# Designing a minibinder against FAD:protein FMN transferase

This site on the FAD:protein FMN transferase from Microbacterium posed a mixed chemical problem. A binder had to hydrogen-bond to the backbone of an exposed strand, cover tryptophan and proline surfaces, and accommodate closely spaced acids and arginines, where a charge that attracts one neighbour can repel the next.

Target sequence: MQQRVALEHPYDGSRAVGVWTLDAGALCASATNRRAWGDGLHHVLDARTGEPVREYAATWAVASDAMTADAVATALFFDGGPRFAERSEASWVRMRTDGSVEWSPHCEAELFV

Starting binder sequence: GPEKLMTYEKDYETPSGRRLRIRIDPYAFYDEETRRYVAILKALAMYKDGDDWREVLLRVNYVVAKSRDELIRKVKEAIAKITEDFKRQFA

A model of the two together, with the target as the first chain:
Amino acid sequence: MQQRVALEHPYDGSRAVGVWTLDAGALCASATNRRAWGDGLHHVLDARTGEPVREYAATWAVASDAMTADAVATALFFDGGPRFAERSEASWVRMRTDGSVEWSPHCEAELFV
Amino acid sequence: GPEKLMTYEKDYETPSGRRLRIRIDPYAFYDEETRRYVAILKALAMYKDGDDWREVLLRVNYVVAKSRDELIRKVKEAIAKITEDFKRQFA
């Protein structure tokens, strides 16, 4: 069964960063709090500093199961995330706070870049 | 279509002893609708794995300027910033 998932732009819900078409597996998405501290969204903190993560605005990961995809999407807010994703055999996309987009090699997402 | 401005490719040794290759290919065009020069920077990081290079991360950045000279300056600044960021990520 094929599913198409829009990768919603973290700063503009009327825009998409891309579309990911999945034949199998799970996709998980994560984003920094779009409203400072008040809307109940999970906040991602840098474990080294205890401060909010500032480099990445949104992440998306596809893996064989949802637990792995979720762990990878979270890890991608940190510099070690790409290595964790590779070990987890996950494909991924993330958007930096400056609007630039990064993705894993052989990622099958159609990115609007 | 977009014009390739330059080719940047440099090899680094990370503190962990791995060889990292960073390649950045900036492509420029004039956007008639916005009346601005635009560069698309396609960046690729690779690790040396035995005799082969393995891709580990792709990124795209955009740079916008009012003139071609300003565009080139901003592209060089962006290349430096991307390079430092990749070196930090893959230290």

The 91-residue minibinder began with its fourth strand paired against target V101 and W103, and its helix facing target D79, R94 and R96. All structures and binding outcomes here were predicted by a computer model that scored the interface; none was measured.

## 1. V60->A

The mutation V60->A, in the binder's fourth strand, left the score essentially unchanged. Like valine, alanine made a backbone hydrogen bond with target V101 and lay against target W103 and V113, so the two extra methyl groups apparently added little. The starting design was retained.

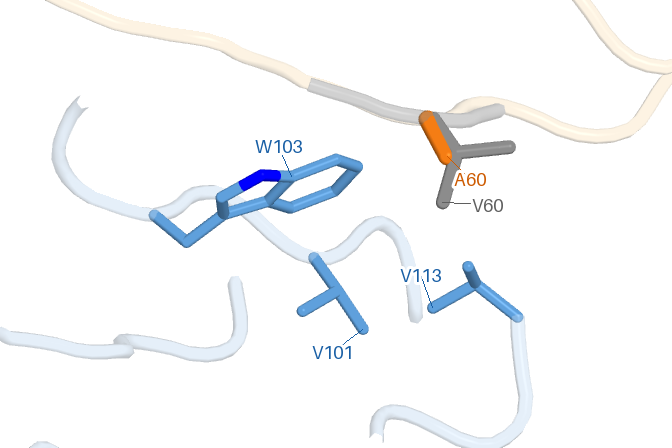
V60->A with the old side chain in gray, the new one in orange, and target V101, W103 and V113 in blue. In every panel, a dashed line is a polar contact in that particular model; the text goes by what most predictions agree on, which may be fewer bonds.

## 2. F90->Y

Near the end of the binder's helix, F90->Y brought a large predicted loss. Phenylalanine had only grazed target R83, yet with one added hydroxyl the binder could not be placed reliably. That faint contact did not explain the result.

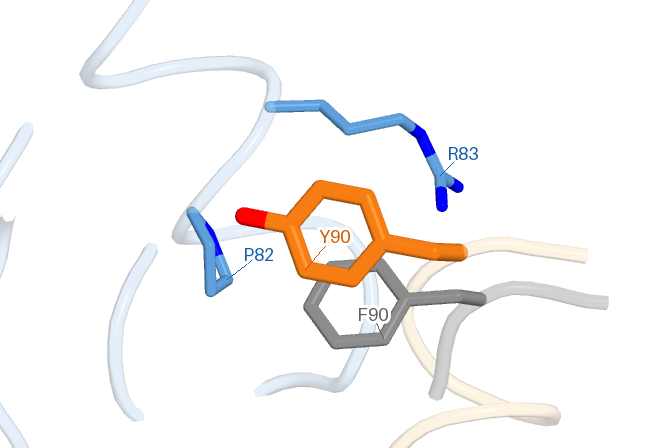
F90->Y beside target P82 and R83.

## 3. R88->E

R88->E, also in the helix, was far inferior by the score. Arginine had formed a salt bridge with target D79 while sitting near the positive target R96. The variant had no dependable pose, plausibly because reversing the charge set one acid against another.

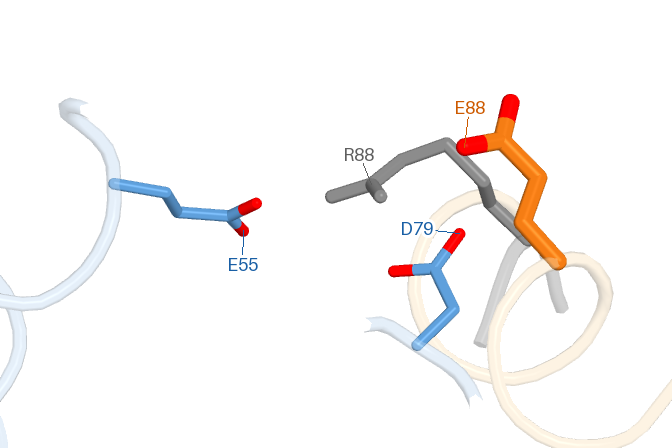
R88->E with target E55 and D79.

## 4. R88->N

A large predicted loss followed R88->N. Asparagine is neutral and much shorter than arginine, so it could not reproduce the salt bridge to target D79, and the complex became uncertain. Simply avoiding a negative charge here did not seem to be enough.

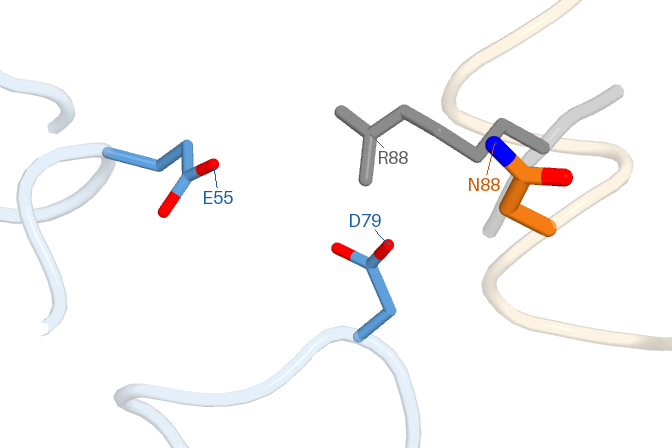
R88->N near target E55 and D79.

## 5. L57->W

In the fourth strand, L57->W proved far inferior by the score. Leucine had rested against target W92 and E102, whereas tryptophan yielded no trustworthy arrangement. Its rigid double ring may have been too bulky for the space beside the paired strands.

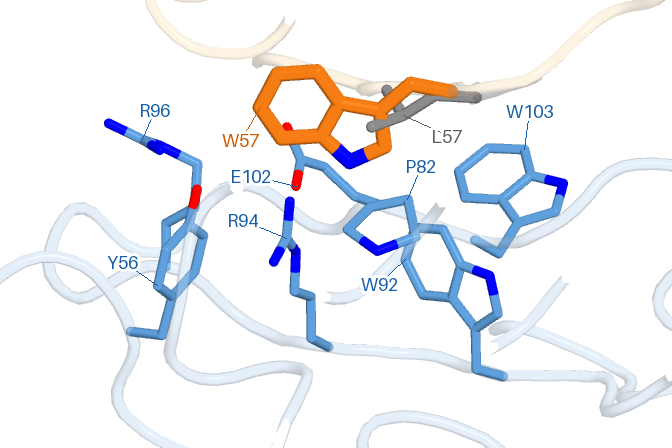
L57->W laid onto the earlier design's pose, with target Y56, P82, W92, R94, R96, E102 and W103.

## 6. R59->K

The strand mutation R59->K gave a predicted loss. Arginine had lain across target R96, S100 and E102, forming a salt bridge with the last. With lysine the binder adopted a different pose, in which this residue met target L45. Since the charge was preserved, arginine's reach and flat, hydrogen-bonding tip probably mattered.

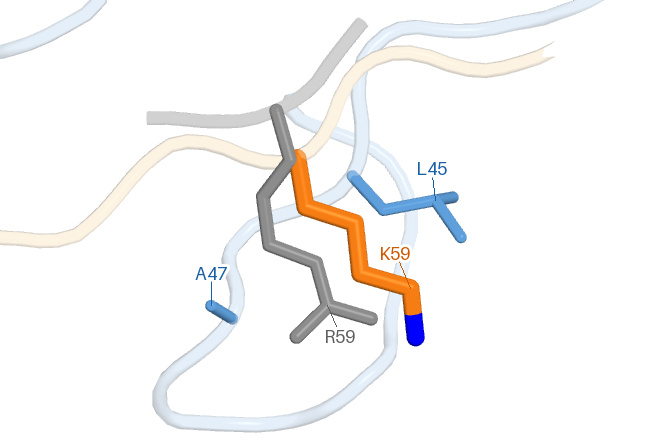
R59->K with the old binder laid onto the new pose, near target L45 and A47.

## 7. Q89->E

Q89->E, in the helix, led to a large predicted loss. Glutamine had contacted target D79 and hydrogen-bonded to target R94; the variant could not be positioned with confidence. Glutamate has nearly the same shape, which pointed to repulsion from D79 as a likely cause.

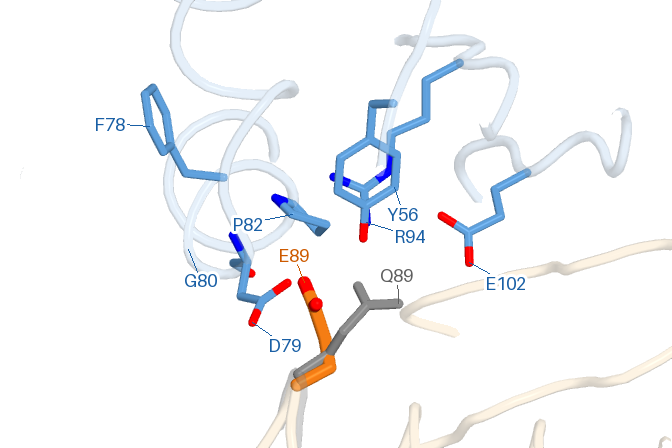
Q89->E laid onto the earlier design's pose, among target residues including Y56, D79, R94 and E102.

## 8. F86->Y

The helix mutation F86->Y was far inferior by the score. Phenylalanine had made only glancing contact with target E102, and no credible complex emerged with tyrosine. The hydroxyl might have disturbed the binder's own packing, but the interface contacts offered no clear explanation.

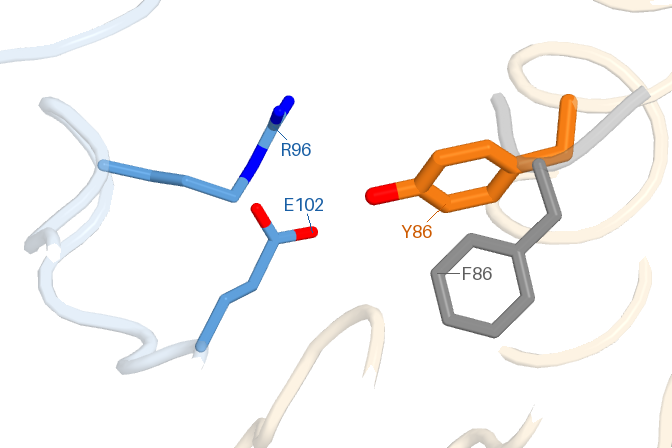
F86->Y laid onto the earlier design's pose, beside target R96 and E102.

## 9. R88->Q

With R88->Q, the design was inferior by the score. The salt bridge from the helix to target D79 dwindled to a slight touch. Glutamine fared less badly than asparagine, perhaps because of its extra length, but it offered the acid no opposite charge.

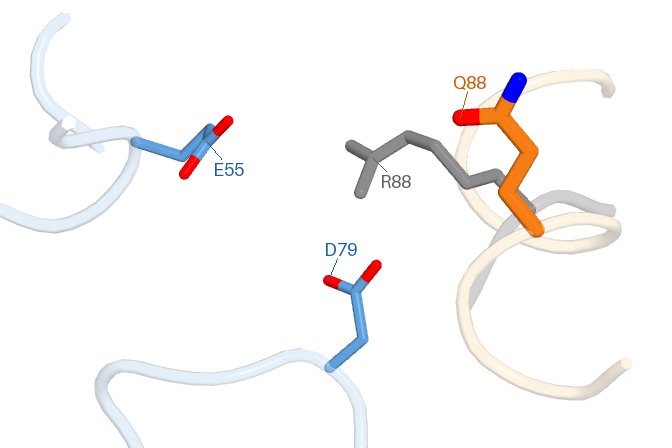
R88->Q alongside target E55 and D79.

## 10. R88->K

R88->K produced a predicted loss. Lysine only brushed target E55 and D79, and a new contact between binder L57 and target P82 did not compensate. Together, the four replacements suggested that bridging to D79 took arginine's length and geometry as well as its charge.

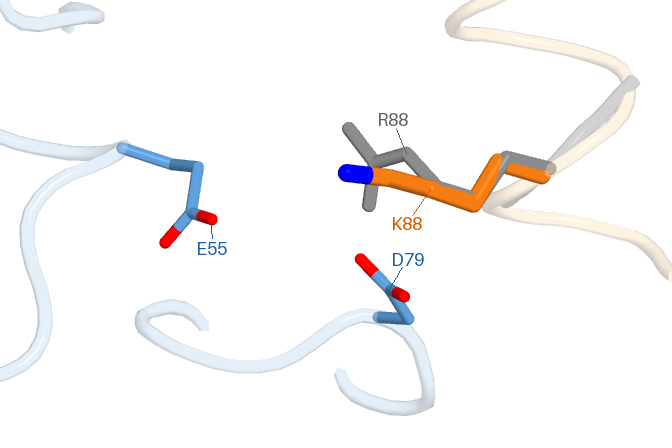
R88->K shown with target E55 and D79.

## 11. N61->A

In the fourth strand, N61->A caused a large predicted loss. Asparagine had sat against target S100, and trimming it left the binder's placement unresolved. A polar side chain may have helped seat this end of the strand, although that contact alone hardly accounted for the size of the effect.

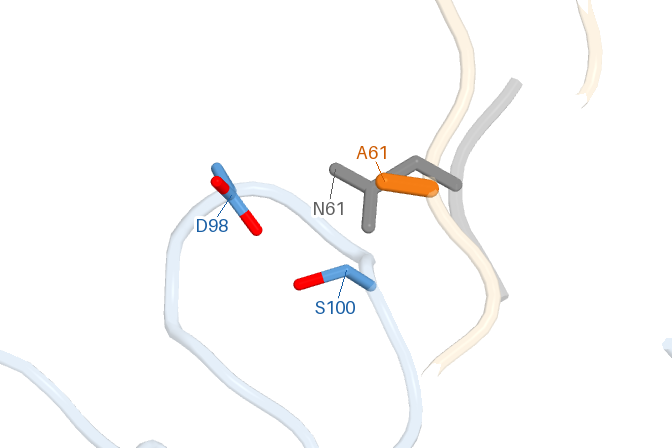
N61->A near target D98 and S100.

## 12. E55->P

Binder E55->P, toward the other end of that strand, was far inferior by the score. Glutamate had leaned on target P105, and the variant had no reliable pose. Proline restricts the backbone and lacks an amide hydrogen, so it may have distorted the pairing strand.

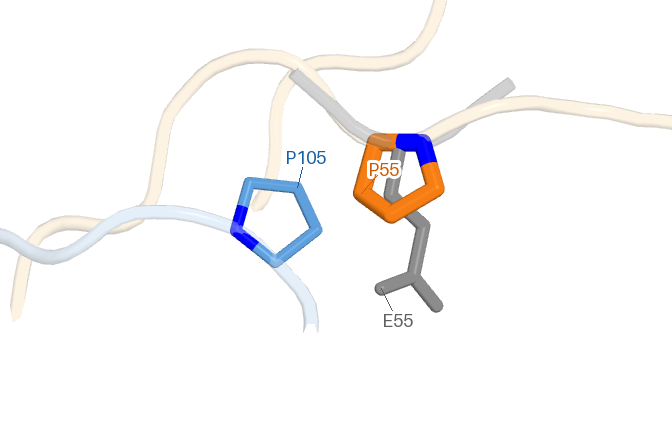
Binder E55->P laid onto the earlier design's pose, next to target P105.

## 13. L57->M

The strand mutation L57->M delivered a large predicted gain. Methionine touched the same target residues as leucine, W92 and E102, so a change of partners was not the explanation. Its flexible, unbranched chain may have fitted this surface more closely than branched leucine or bulky tryptophan. This became the best design so far, and M57 was carried forward.

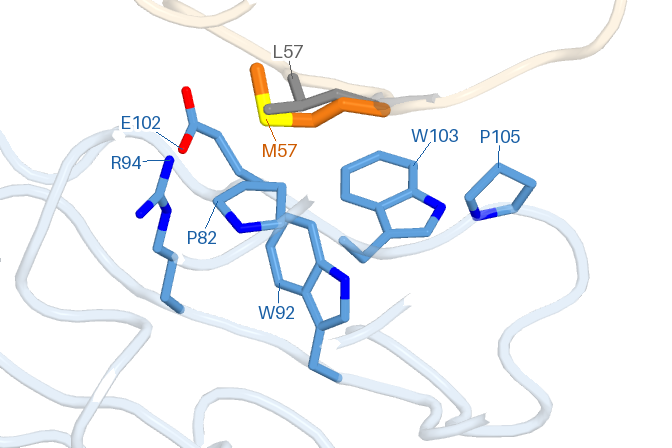
L57->M among target P82, W92, R94, E102, W103 and P105.

## 14. Q89->I

Made in the helix of the M57 design, Q89->I was superior by the score. In that background, glutamine had hydrogen-bonded to target Y56 and R94 and contacted target D79. Isoleucine gave up those bonds but stayed against D79, while binder K81 came near the like-charged target R96.

These changes did not obviously explain a gain. Uncharged packing may have mattered more here than hydrogen bonding, which would also fit the glutamate result in round 7. I89 joined M57 in the best design so far.

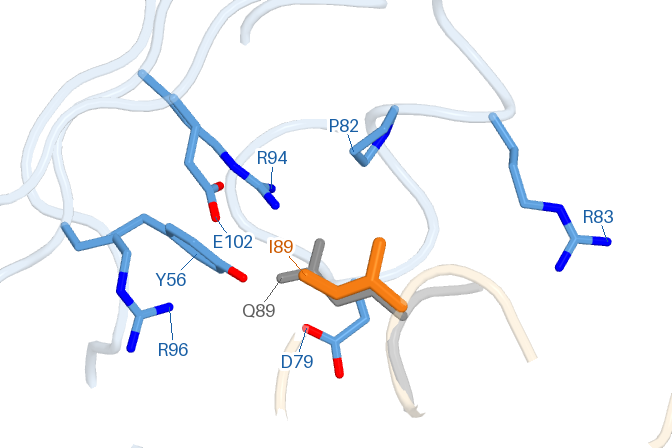
Q89->I among target residues including Y56, D79, R94 and R96.

## 15. D85->H

Against the M57/I89 design, the helix mutation D85->H was a large predicted loss. Aspartate had formed a salt bridge with target R96 despite lying near the acidic target E55. Histidine instead hydrogen-bonded to target Y56 and R96, and binder R88 lost its packing against target D79.

Binder K81 and R88 also no longer sat close to target R96, but any relief of repulsion fell short. Pairing that arginine with a negative charge appeared to be worth more than the new hydrogen bonds.

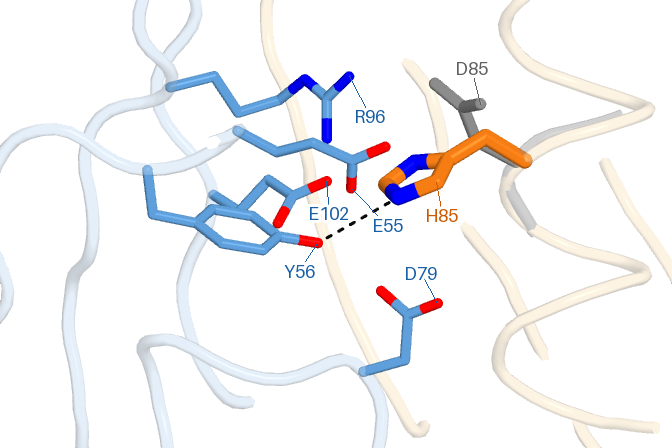
D85->H with target E55, Y56, D79, R96 and E102.

## 16. L58->Q

By the score, the strand mutation L58->Q was inferior to the best design so far. Glutamine preserved the backbone hydrogen bond and packing with target W103 but lost leucine's contact with target P105. A nonpolar side chain probably suited those two rings better than an amide did.

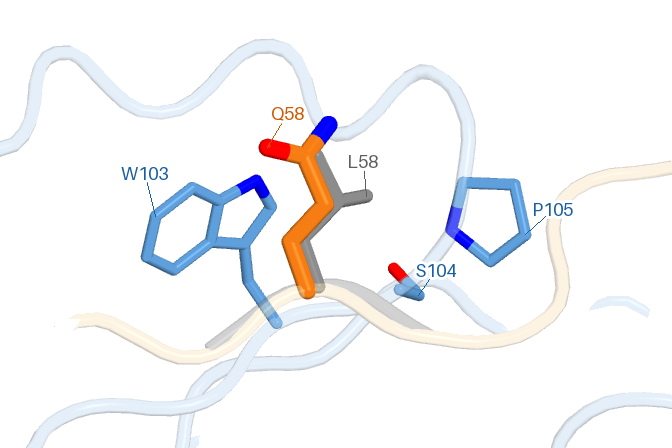
L58->Q beside target W103, S104 and P105.

## 17. F90->Y

F90->Y, this time in the M57/I89 design, resulted in a predicted loss. At the helix end, phenylalanine had rested on target P82, whereas tyrosine lay against target R83. The hydroxyl may have made the ring less suited to a nonpolar setting. The penalty was milder than in round 2, but both backgrounds favored phenylalanine.

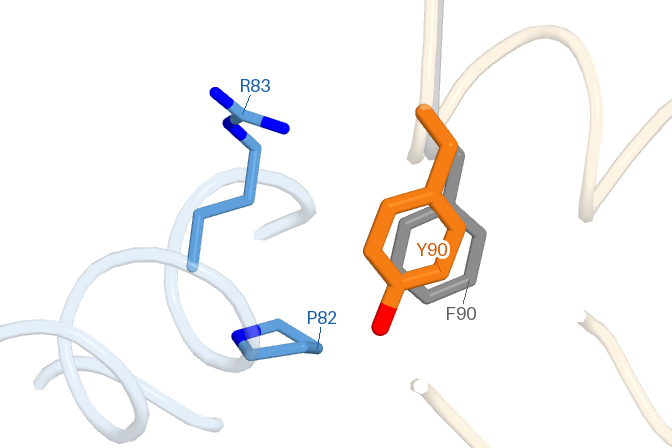
F90->Y with target P82 and R83.

## What the predictions favor at this site

The best design overall came from round 14. It carried L57->M and Q89->I and was far superior to the start by the score, with a confidently predicted interface.

Final binder sequence: GPEKLMTYEKDYETPSGRRLRIRIDPYAFYDEETRRYVAILKALAMYKDGDDWREVMLRVNYVVAKSRDELIRKVKEAIAKITEDFKRIFA

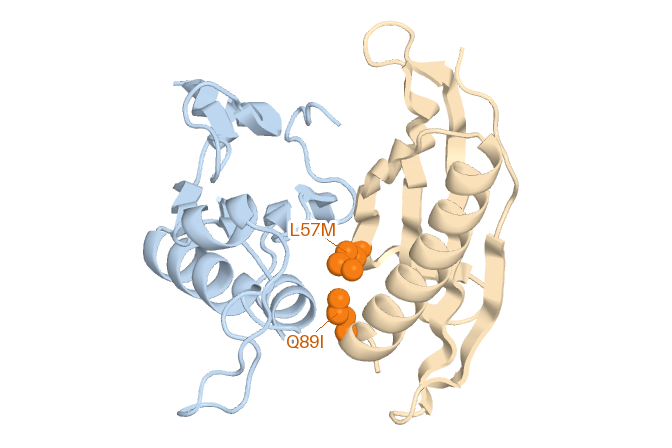
The final complex, with the target in pale blue, the binder in pale orange, and the side chains from L57->M and Q89->I as orange spheres.

The predictions favored a binder strand whose backbone paired with target W103 and V101 through positions 58 and 60. Along it, they preferred flexible methionine at 57 against target W92 and E102, nonpolar leucine at 58 over target W103 and P105, arginine at 59 bridging to target E102, and asparagine at 61 beside target S100. Position 60 accepted either valine or alanine.

On the binder's helix, they favored complementary charges, with aspartate at 85 for target R96 and arginine at 88 for target D79 and E55. Nonpolar residues completed that face: isoleucine at 89 against target D79 and phenylalanine at 90 on target P82.

The binder changes to avoid, according to the model, were acids at 88 or 89, histidine at 85, tryptophan at 57, proline at 55, alanine at 61, amides at 58 or 88, and tyrosine at 86 or 90. Even lysine in place of arginine at 59 or 88 was a predicted loss, suggesting that this target called for the shape of a charged side chain as well as its sign.